Designing a minibinder against a YceI-like protein

The target is a lipid/polyisoprenoid-binding YceI-like domain-containing protein from Cytophagales, and the sequence used may represent just one domain of it. Its site brings together a stretch of strand, a helix and several loops. A 64-residue minibinder faces this surface with two helices.

Target sequence: MKKTIFILFAFLLVSQINFAQDAYKLDNLHTSVRFKVQHLGVALFTGGFDQFEGTLKYAPEKLKDASLTFKVKVNSVNTGNNRRNAHLQKEDFFDAEKYPEMTFKSTYFKKGKNSKDILVDGMLTIRGVTKAVTFKVKDLGARDIPNFGFRRGFTATTQIKRSEFGVNYGLKQKLLGDEVTIEVFTEFIKSK

Starting binder: MEHMTESEAEEALLEMLMAIYYQIAEMIAEAIANGDGELQQELQAIVDDIFDLIYEIDRRKKSQ

A model of the two together, with the target as the first chain:
């Protein structure tokens, strides 16, 4: 009886130690940050950013303690066209000279409708304007691959109105729509 | 006057490019409706280039 009580107590102590959040760093090579805007509702003006960084604290059973910081270098904008890349950096768009980075800082992680779905609330800053935004996130699961580390994949999507961030070119002339779809695919590597 | 000023020529070009832009957008909508993904992609590339030229003209006008 005394030995049985000791074993149960030791088991409870070990299980409490195992609830710490894991720290992750973004794998830039297996991550994409893309945006889509419609021309007159039918054609898609698309692009991405090639330089970004992110840190994640995450455990799927403890979302309340999770946190994400994500930064994107505006001058890494890549539409596949050098002239268009330069245009998007001008003051009528991102104004990269004055606002060289876009950022997202999470405030709250909560479960979505399905077991793998997560809603991530946070503060998105574009062109010096900060707005509350929610990303719809899917946890794609974890993998432990020999020589490549413990990895966790996510997809994240949201829609914003670029006018709310002061990115107004083309709205008055109906050249580009106001709604922007943001699509992010990430792999995060567990820090040692 | 037989010749337009540079500003008048740029405004006329801008109006023509805007009209072409809207026409191509209609053609893209029709390509989508017809399931012509190859034509859709070609027309989308063209409309993107026209947008870039419209912006360049607008930017030059603001700097004048």
């Amino acid at each position: 009886m005394k030995k049985t009580i000791f074993i149960l107590f030791a088991f409870l102590l070990v299980s409490q130690i195992n609830f710490a959040q894991d720290a992750y760093k973004l794998d830039n090579l297996h991550t994409s940050v893309r945006f889509k805007v419609q021309h007159l509702g039918v054609a898609l003006f698309t692009g991405g950013f090639d330089q970004f960084e992110g840190t994640l604290k995450y455990a799927p059973e403890k979302l309340k303690d999770a946190s994400l910081t994500f930064k994107v270098k505006v001058n890494s904008v890549n539409t596949g066209n050098n002239r268009r890349n330069a245009h998007l950096q001008k003051e009528d768009f991102f104004d990269a000279e004055k606002y060289p980075e876009m950022t997202f800082k999470s405030t709250y992680f909560k479960k979505g409708k399905n077991s793998k779905d997560i809603l991530v609330d946070g503060m998105l800053t574009i062109r010096g304007v900060t707005k509350a935004v929610t990303f719809k996130v899917k946890d794609l699961g974890a993998r432990d691959i020999p020589n490549f580390g413990f990895r966790r994949g996510f997809t994240a999507t949201t829609q914003i109105k670029r006018s709310e961030f002061g990115v107004n070119y083309g709205l008055k002339q109906k050249l580009l729509g106001d709604e922007v779809t943001i699509e992010v695919f990430t792999e995060f590597i567990k820090s040692k | 006057m037989e010749h337009m000023t540079e500003s008048e020529a740029e405004e006329a070009l801008l109006e023509m490019l805007m009209a072409i832009y809207y026409q191509i957008a209609e053609m893209i909508a029709e390509a989508i409706a017809n399931g012509d993904g190859e034509l859709q992609q070609e027309l989308q590339a063209i409309v993107d280039d026209i947008f870039d030229l419209i912006y360049e003209i607008d930017r030059r006008k603001k700097s004048q």

All structures and outcomes here are computed, and none has been checked by experiment. A script chooses the swaps, and each new design is made from and compared with the working design, meaning the best one so far.

The first design puts arginine in place of Tyr55, and the binder is predicted to become much weaker. The tyrosine, on the binder's second helix, lies against the target's His87, Asp92, Phe93 and Tyr169 and forms a hydrogen bond with Asp92. With arginine, the binder cannot be placed reliably. Arginine could in principle pair with Asp92, but a flexible, charged chain is probably a poor substitute for a ring among aromatic neighbours. The starting binder remains the working design.

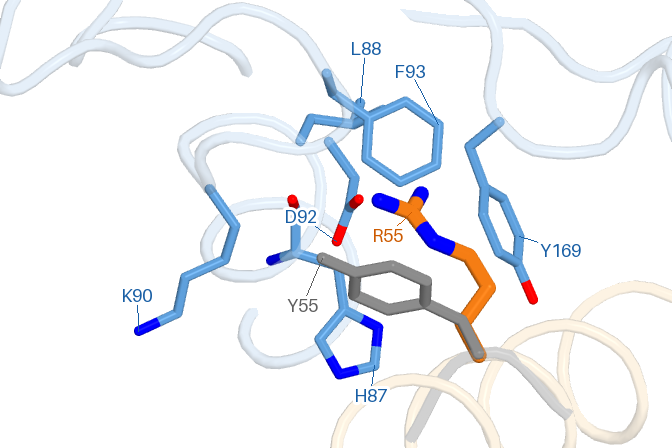
Arginine (orange) in place of Tyr55 (gray), laid onto the earlier pose near the target's His87, Asp92, Phe93 and Tyr169 (blue). Dashes in these pictures mark polar contacts in a single prediction; the text goes by what most predictions agree on, which may be fewer bonds.

With methionine in place of Tyr21 and glutamine in place of Tyr55, predicted binding falls steeply. Tyr21, on the first helix, touches the target's Leu40 and Leu175 and makes hydrogen bonds to His39 and the backbone of Leu175. Methionine has no hydroxyl for such bonds, and glutamine has no ring. No dependable pose emerges, so the loss cannot be divided between the swaps, and both are dropped.

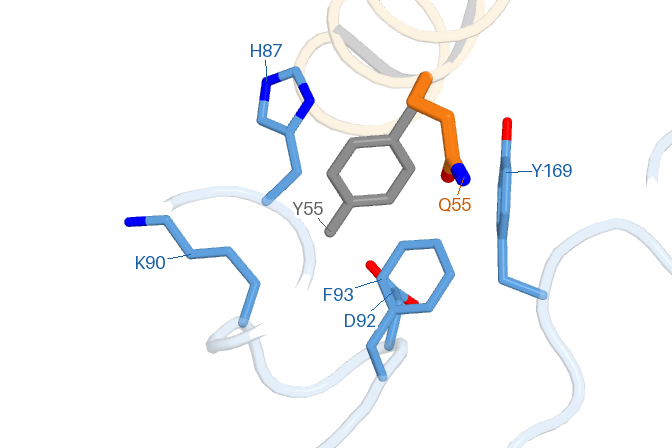
Glutamine in place of Tyr55, laid onto the earlier pose beside the target's His87, Asp92, Phe93 and Tyr169.

Leucine in place of Asp48, together with aspartate in place of Glu56, is predicted to enhance affinity greatly. Both sit on the second helix. Asp48 touches only the target's Arg84, whereas leucine also reaches Phe45, a natural partner for a nonpolar side chain. The shorter Asp56 keeps the hydrogen bond to the target's His87 and adds a salt bridge to Arg83, while the binder's Arg59 gains one to the target's Glu91. Either swap may contribute, and both enter the working design.

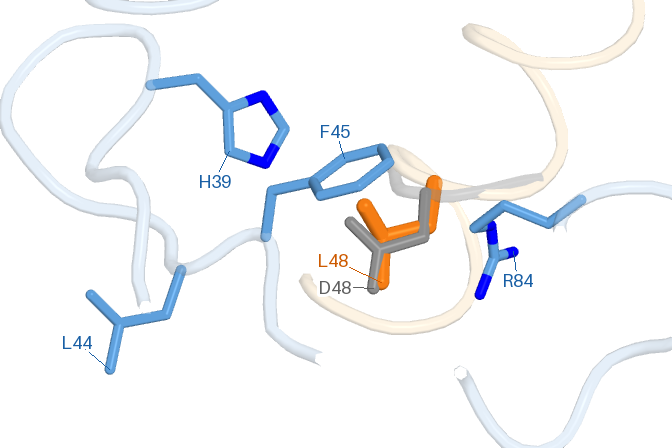
Leucine in place of Asp48, with the target's His39, Leu44, Phe45 and Arg84.

For threonine in place of Gln44 and leucine in place of Tyr55, computed affinity is far lower. The binder's position 44, on the second helix, only grazes the target's strand before and after. Leu55 still meets the target's His87, Phe93 and Tyr169, but loses Lys90 and the hydrogen bond to Asp92, and the binder's Arg59 trades its bridge to Glu91 for hydrogen bonds to His87. Nonpolar bulk alone seems insufficient at position 55. Neither swap is kept.

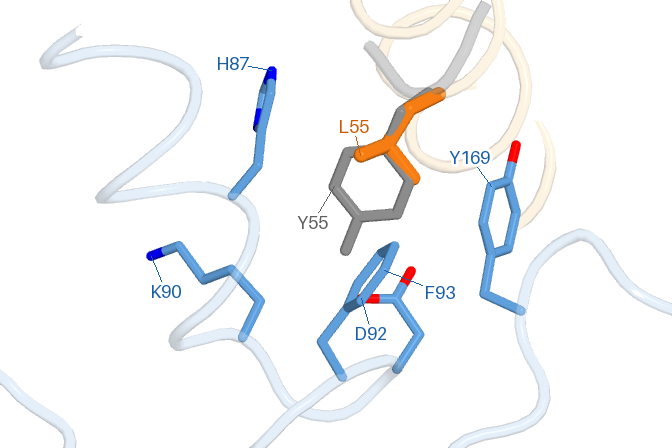
Leucine in place of Tyr55 among the target's His87, Lys90, Asp92, Phe93 and Tyr169.

Once histidine stands in place of Tyr21 and glutamate in place of Asp56, the modelled binder becomes much weaker. Its position on the target is too uncertain for new contacts to be read. The smaller ring may fail to span the target's His39 and Leu175 as tyrosine does, and glutamate undoes the shortening that accompanied the bridge to Arg83. The working design stands.

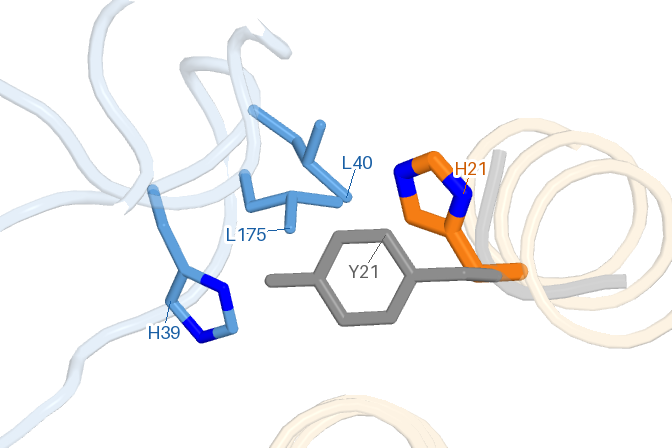
Histidine in place of Tyr21, laid onto the earlier pose near the target's His39, Leu40 and Leu175.

With histidine in place of Ile28, predicted binding rises. This first-helix position shifts its contact from the target's Val42 to Leu44. The binder's Ala29 takes up Val42, and its Gln44 gains a hydrogen bond to the backbone of the target's Leu44, although its Ala25 loses Leu40. The flat ring appears to let the binder settle better along the strand. The swap is made alone, so it earns the credit, and it is carried forward.

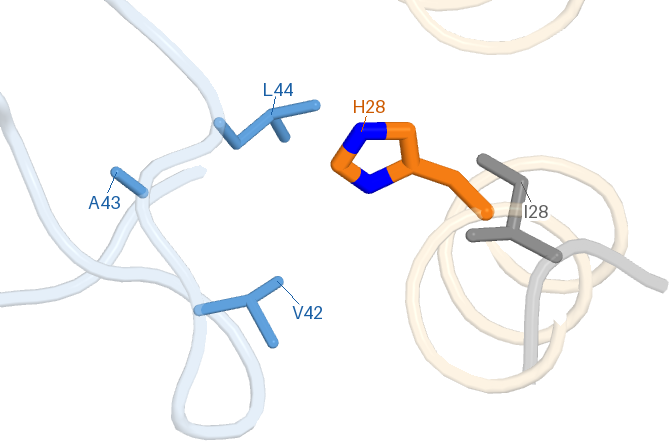
Histidine in place of Ile28 beside the target's Val42, Ala43 and Leu44.

Asparagine in place of Asp49, combined with proline in place of Arg59, is expected to reduce affinity sharply. In the working design, Asp49 forms a salt bridge with the target's Arg84, and Arg59 pairs with Glu91 and Asp92 despite lying near the positive Lys90. Neither replacement holds a lasting contact, and the binder's Asp58 lets go of the target's Tyr169. Both charges are gone, and proline, lacking a backbone amide hydrogen, may also distort the second helix. The pair is discarded.

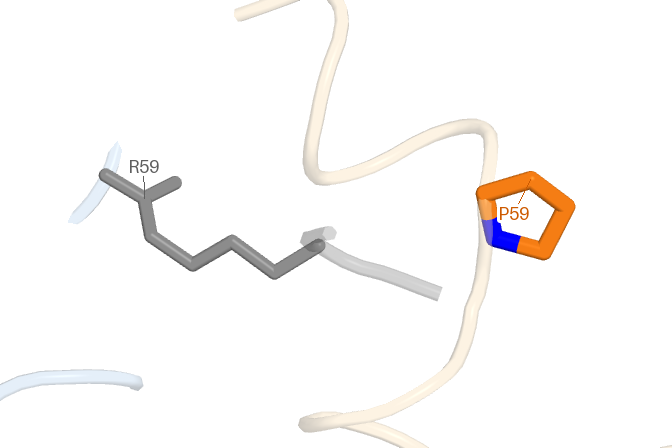
Proline in place of Arg59, with the earlier binder laid onto the new pose.

For methionine in place of both Ile32 and Gln44, modelled affinity is far lower. Met32, on the first helix, touches the target's Val42 just as isoleucine does. The binder's Met44 rests against the target's Leu44 but cannot reproduce glutamine's hydrogen bond to that backbone. Losing this bond may matter, though the contacts hardly account for so large a fall. The working design is unchanged.

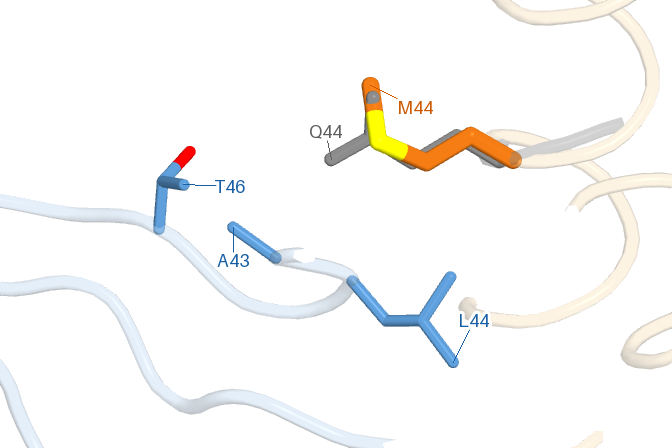
Methionine in place of the binder's Gln44, with the target's Ala43, Leu44 and Thr46.

Once histidine is introduced in place of Tyr55 and glutamate in place of Asp58, the binder is predicted to be weaker. Histidine preserves most of tyrosine's contacts, including the hydrogen bond to the target's Asp92, but no longer touches Lys90. Glu58 keeps its hydrogen bond to the target's Tyr169 and adds one to Gln173, while the binder's Lys62 loses its salt bridge to Asp92. A smaller polar ring seems only a partial substitute, though the glutamate could share the blame. Both are set aside.

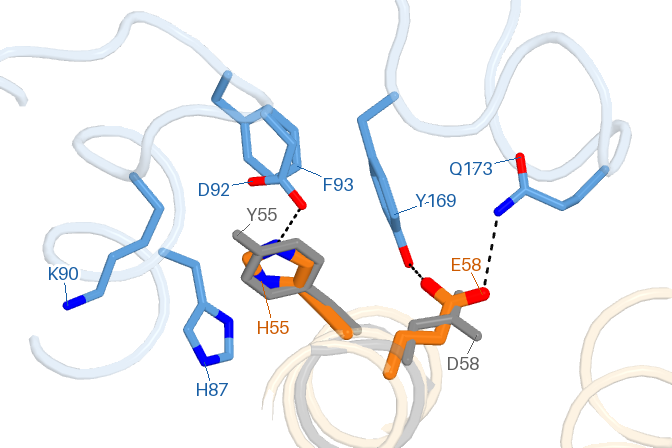
Histidine in place of Tyr55 and glutamate in place of Asp58, near the target's His87, Asp92, Tyr169 and Gln173.

With alanine in place of Phe51 and methionine in place of Lys62, computed binding drops steeply. Phe51 projects from the second helix into a hydrophobic cluster of the target's Phe45, Phe93, Tyr169, Leu175 and Leu176. Alanine reaches only Leu175, presumably leaving a hollow. Methionine gives up the salt bridge to the target's Asp92 and merely brushes Lys172, and the binder's Met18 and Tyr22 lose hold of the target's Gln173. Neither swap is retained.

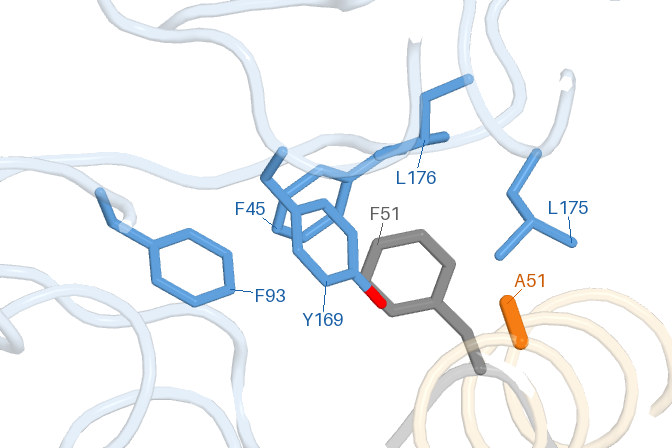
Alanine in place of Phe51, with the target's Phe45, Phe93, Tyr169, Leu175 and Leu176.

Valine in place of Ile32, along with arginine in place of Lys62, is predicted to enhance affinity. Valine keeps the contact with the target's Val42, and arginine keeps the salt bridge to Asp92. Arginine's broad charged group may suit the carboxylate better, but no new contact appears, and the binder's Ala29 even loses Val42, so the contacts leave the gain unexplained. Both swaps join the working design.

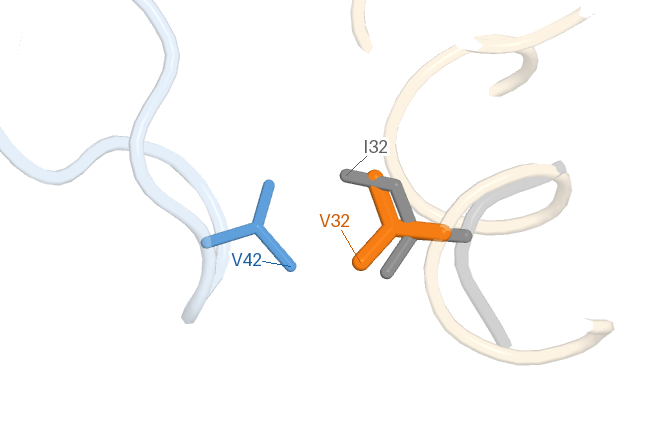
Valine in place of Ile32 against the target's Val42.

For leucine in place of both Val32 and Phe51, predicted affinity is much lower. Neither leucine keeps a steady contact with the target, and the binder's Asp58 loses its hydrogen bond to the target's Tyr169. As with alanine, the likely trouble at position 51 is that a smaller, nonaromatic side chain cannot fill the cluster, though the swap at 32 is not separately tested. The working design stays.

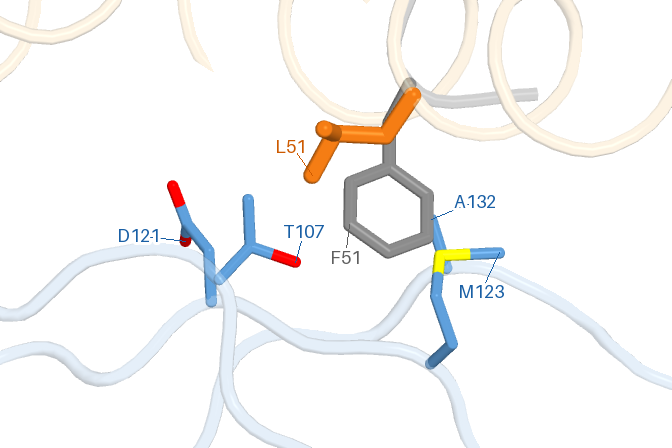
Leucine in place of Phe51, with the earlier binder laid onto the new pose near the target's Thr107, Asp121, Met123 and Ala132.

Once threonine takes the place of Val32 and valine the place of Tyr55, the modelled binder becomes weaker. Threonine, shaped much like valine, still meets the target's Val42. Val55 touches the target's His87, Phe93 and Tyr169 but not Asp92, and the binder's Arg59 loses its bridge to Glu91. This resembles the design with Leu55, and the contacts do not show why the penalty is milder here. Both swaps are dropped.

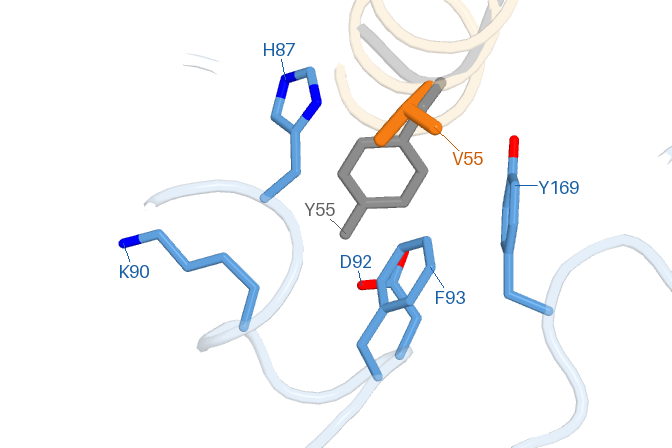
Valine in place of Tyr55 among the target's His87, Asp92, Phe93 and Tyr169.

With tryptophan in place of Tyr21 and phenylalanine in place of Glu26, expected binding goes down. Tryptophan adds the target's His39 and Leu44 to the contact with Leu175, but forfeits the hydrogen bond to the Leu175 backbone. Position 26, on the first helix, only skims the target's Leu40 either way. The extra surface apparently does not repay the lost bond, and the pair is not kept.

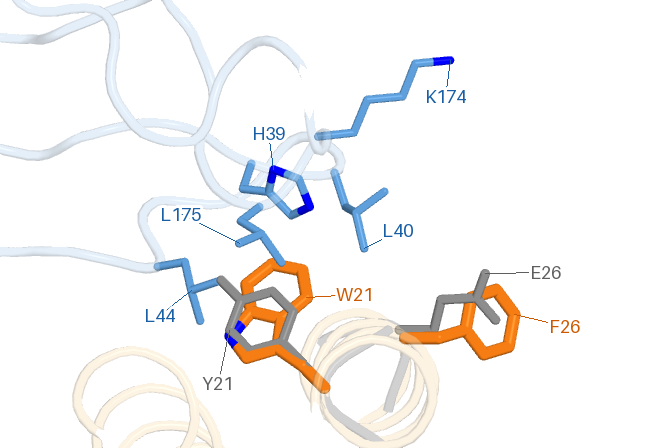
Tryptophan in place of Tyr21 and phenylalanine in place of Glu26, with the target's His39, Leu40, Leu44 and Leu175.

Histidine in place of Leu48 is predicted to reduce affinity greatly. Leucine nestles against the target's Leu44, Phe45 and Arg84, whereas histidine scarcely reaches Arg84. The binder's Gln44 also loses its hydrogen bond to the strand, and its Asp49 loses the bridge to Arg84. This lone swap suggests that the patch prefers a nonpolar side chain, in agreement with the earlier gain when leucine replaced aspartate. Leu48 stays.

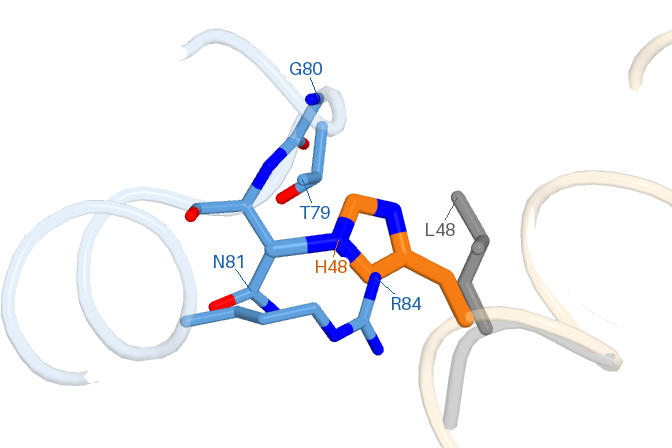
Histidine in place of Leu48, with the earlier binder laid onto the new pose near the target's Thr79, Gly80, Asn81 and Arg84.

For aspartate in place of Glu26 and glutamine in place of Tyr55, computed affinity is far lower. Position 26 remains at the fringe of the target's Leu40. Gln55 touches the target's His87 and Tyr169 and bonds to the latter through its own backbone, but loses Phe93 and Asp92, while the binder's Arg59 loses its bridge to Glu91. Polarity without a ring seems inadequate at 55, and neither swap is adopted.

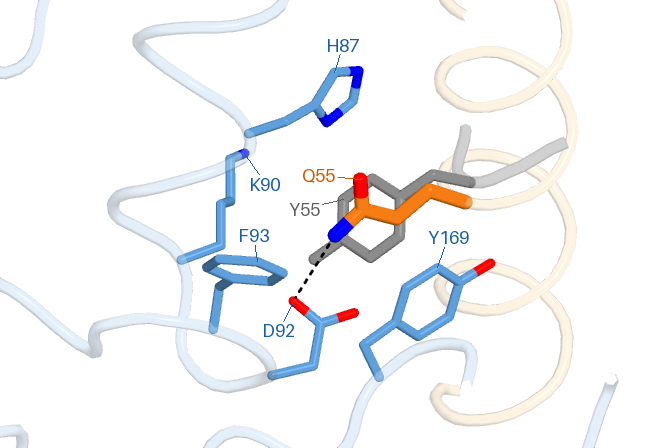
Glutamine in place of Tyr55, with the target's His87, Asp92, Phe93 and Tyr169.

Once isoleucine is put in place of Glu26 and serine in place of Tyr55, the binder is predicted to be much weaker. No trustworthy pose is found. Serine has a hydroxyl, but is probably too short to carry it to the target's Asp92 or to cover the nearby rings. Since Glu26 has so little contact to lose, position 55 is the likelier cause. The working design is retained.

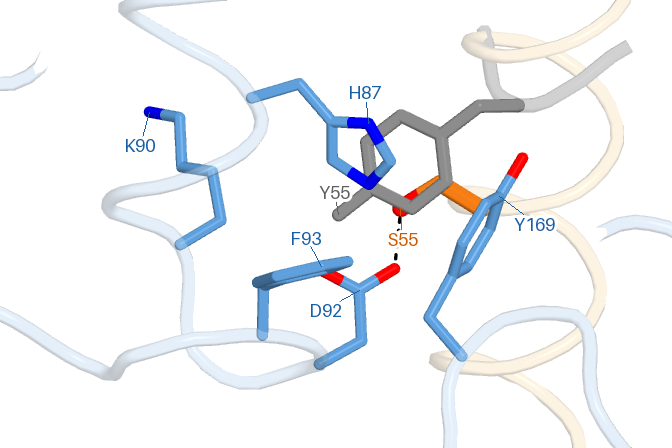
Serine in place of Tyr55 near the target's His87, Asp92, Phe93 and Tyr169.

With glutamate in place of Asp52 and serine in place of Asp56, predicted binding declines. Glu52 still lies against the target's Arg84 and His87, but exchanges the salt bridge with Arg84 for a hydrogen bond to His87. Ser56 loses both the bridge to the target's Arg83 and the hydrogen bond to His87. Short acidic side chains appear to suit this positively charged helix better, and both aspartates are kept.

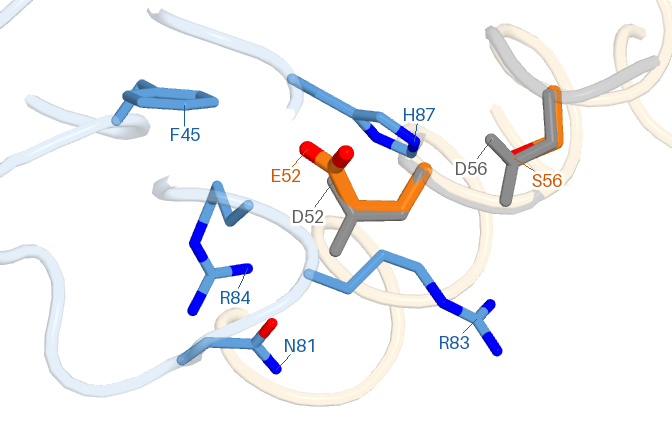
Glutamate in place of Asp52 and serine in place of Asp56, facing the target's Arg83, Arg84 and His87.

The best design overall therefore differs from the start by His28, Val32, Leu48, Asp56 and Arg62. It is predicted to bind far better than the starting binder, and its interface is modelled with confidence.

Final binder: MEHMTESEAEEALLEMLMAIYYQIAEMHAEAVANGDGELQQELQAIVLDIFDLIYDIDRRKRSQ

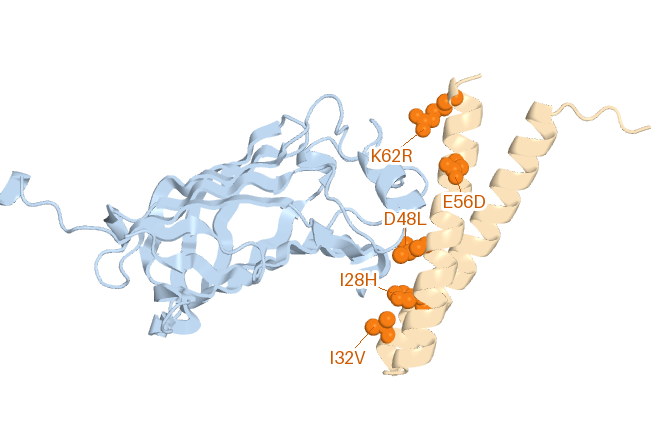
The final complex, with the target in pale blue, the binder in pale orange and the side chains that differ from the start as orange spheres.

For this target, the predictions favor an aromatic and nonpolar centre on the binder's second helix. Phenylalanine at 51 fills the cluster around the target's Phe45, Phe93 and Leu175, leucine at 48 covers Leu44 and Phe45, and tyrosine at 55 supplies both a ring and a hydrogen bond to Asp92. Around this centre they favor matched charges, with aspartates at binder positions 49, 52 and 56 facing the target's Arg83 and Arg84, and arginines at 59 and 62 facing its acidic Glu91 and Asp92. At the edges, they favor the binder's Tyr21 and Gln44, which bond to the target's backbone, and its His28 and Val32, which lie along the strand.

The predictions argue against replacing either Tyr21 or Tyr55 of the binder, shrinking its Phe51, making its position 48 polar, removing its paired charges or putting proline in its second helix. The evidence is most direct at binder positions 28, 48 and 55, where swaps are tested alone, while the other preferences are inferred from paired swaps and their contacts.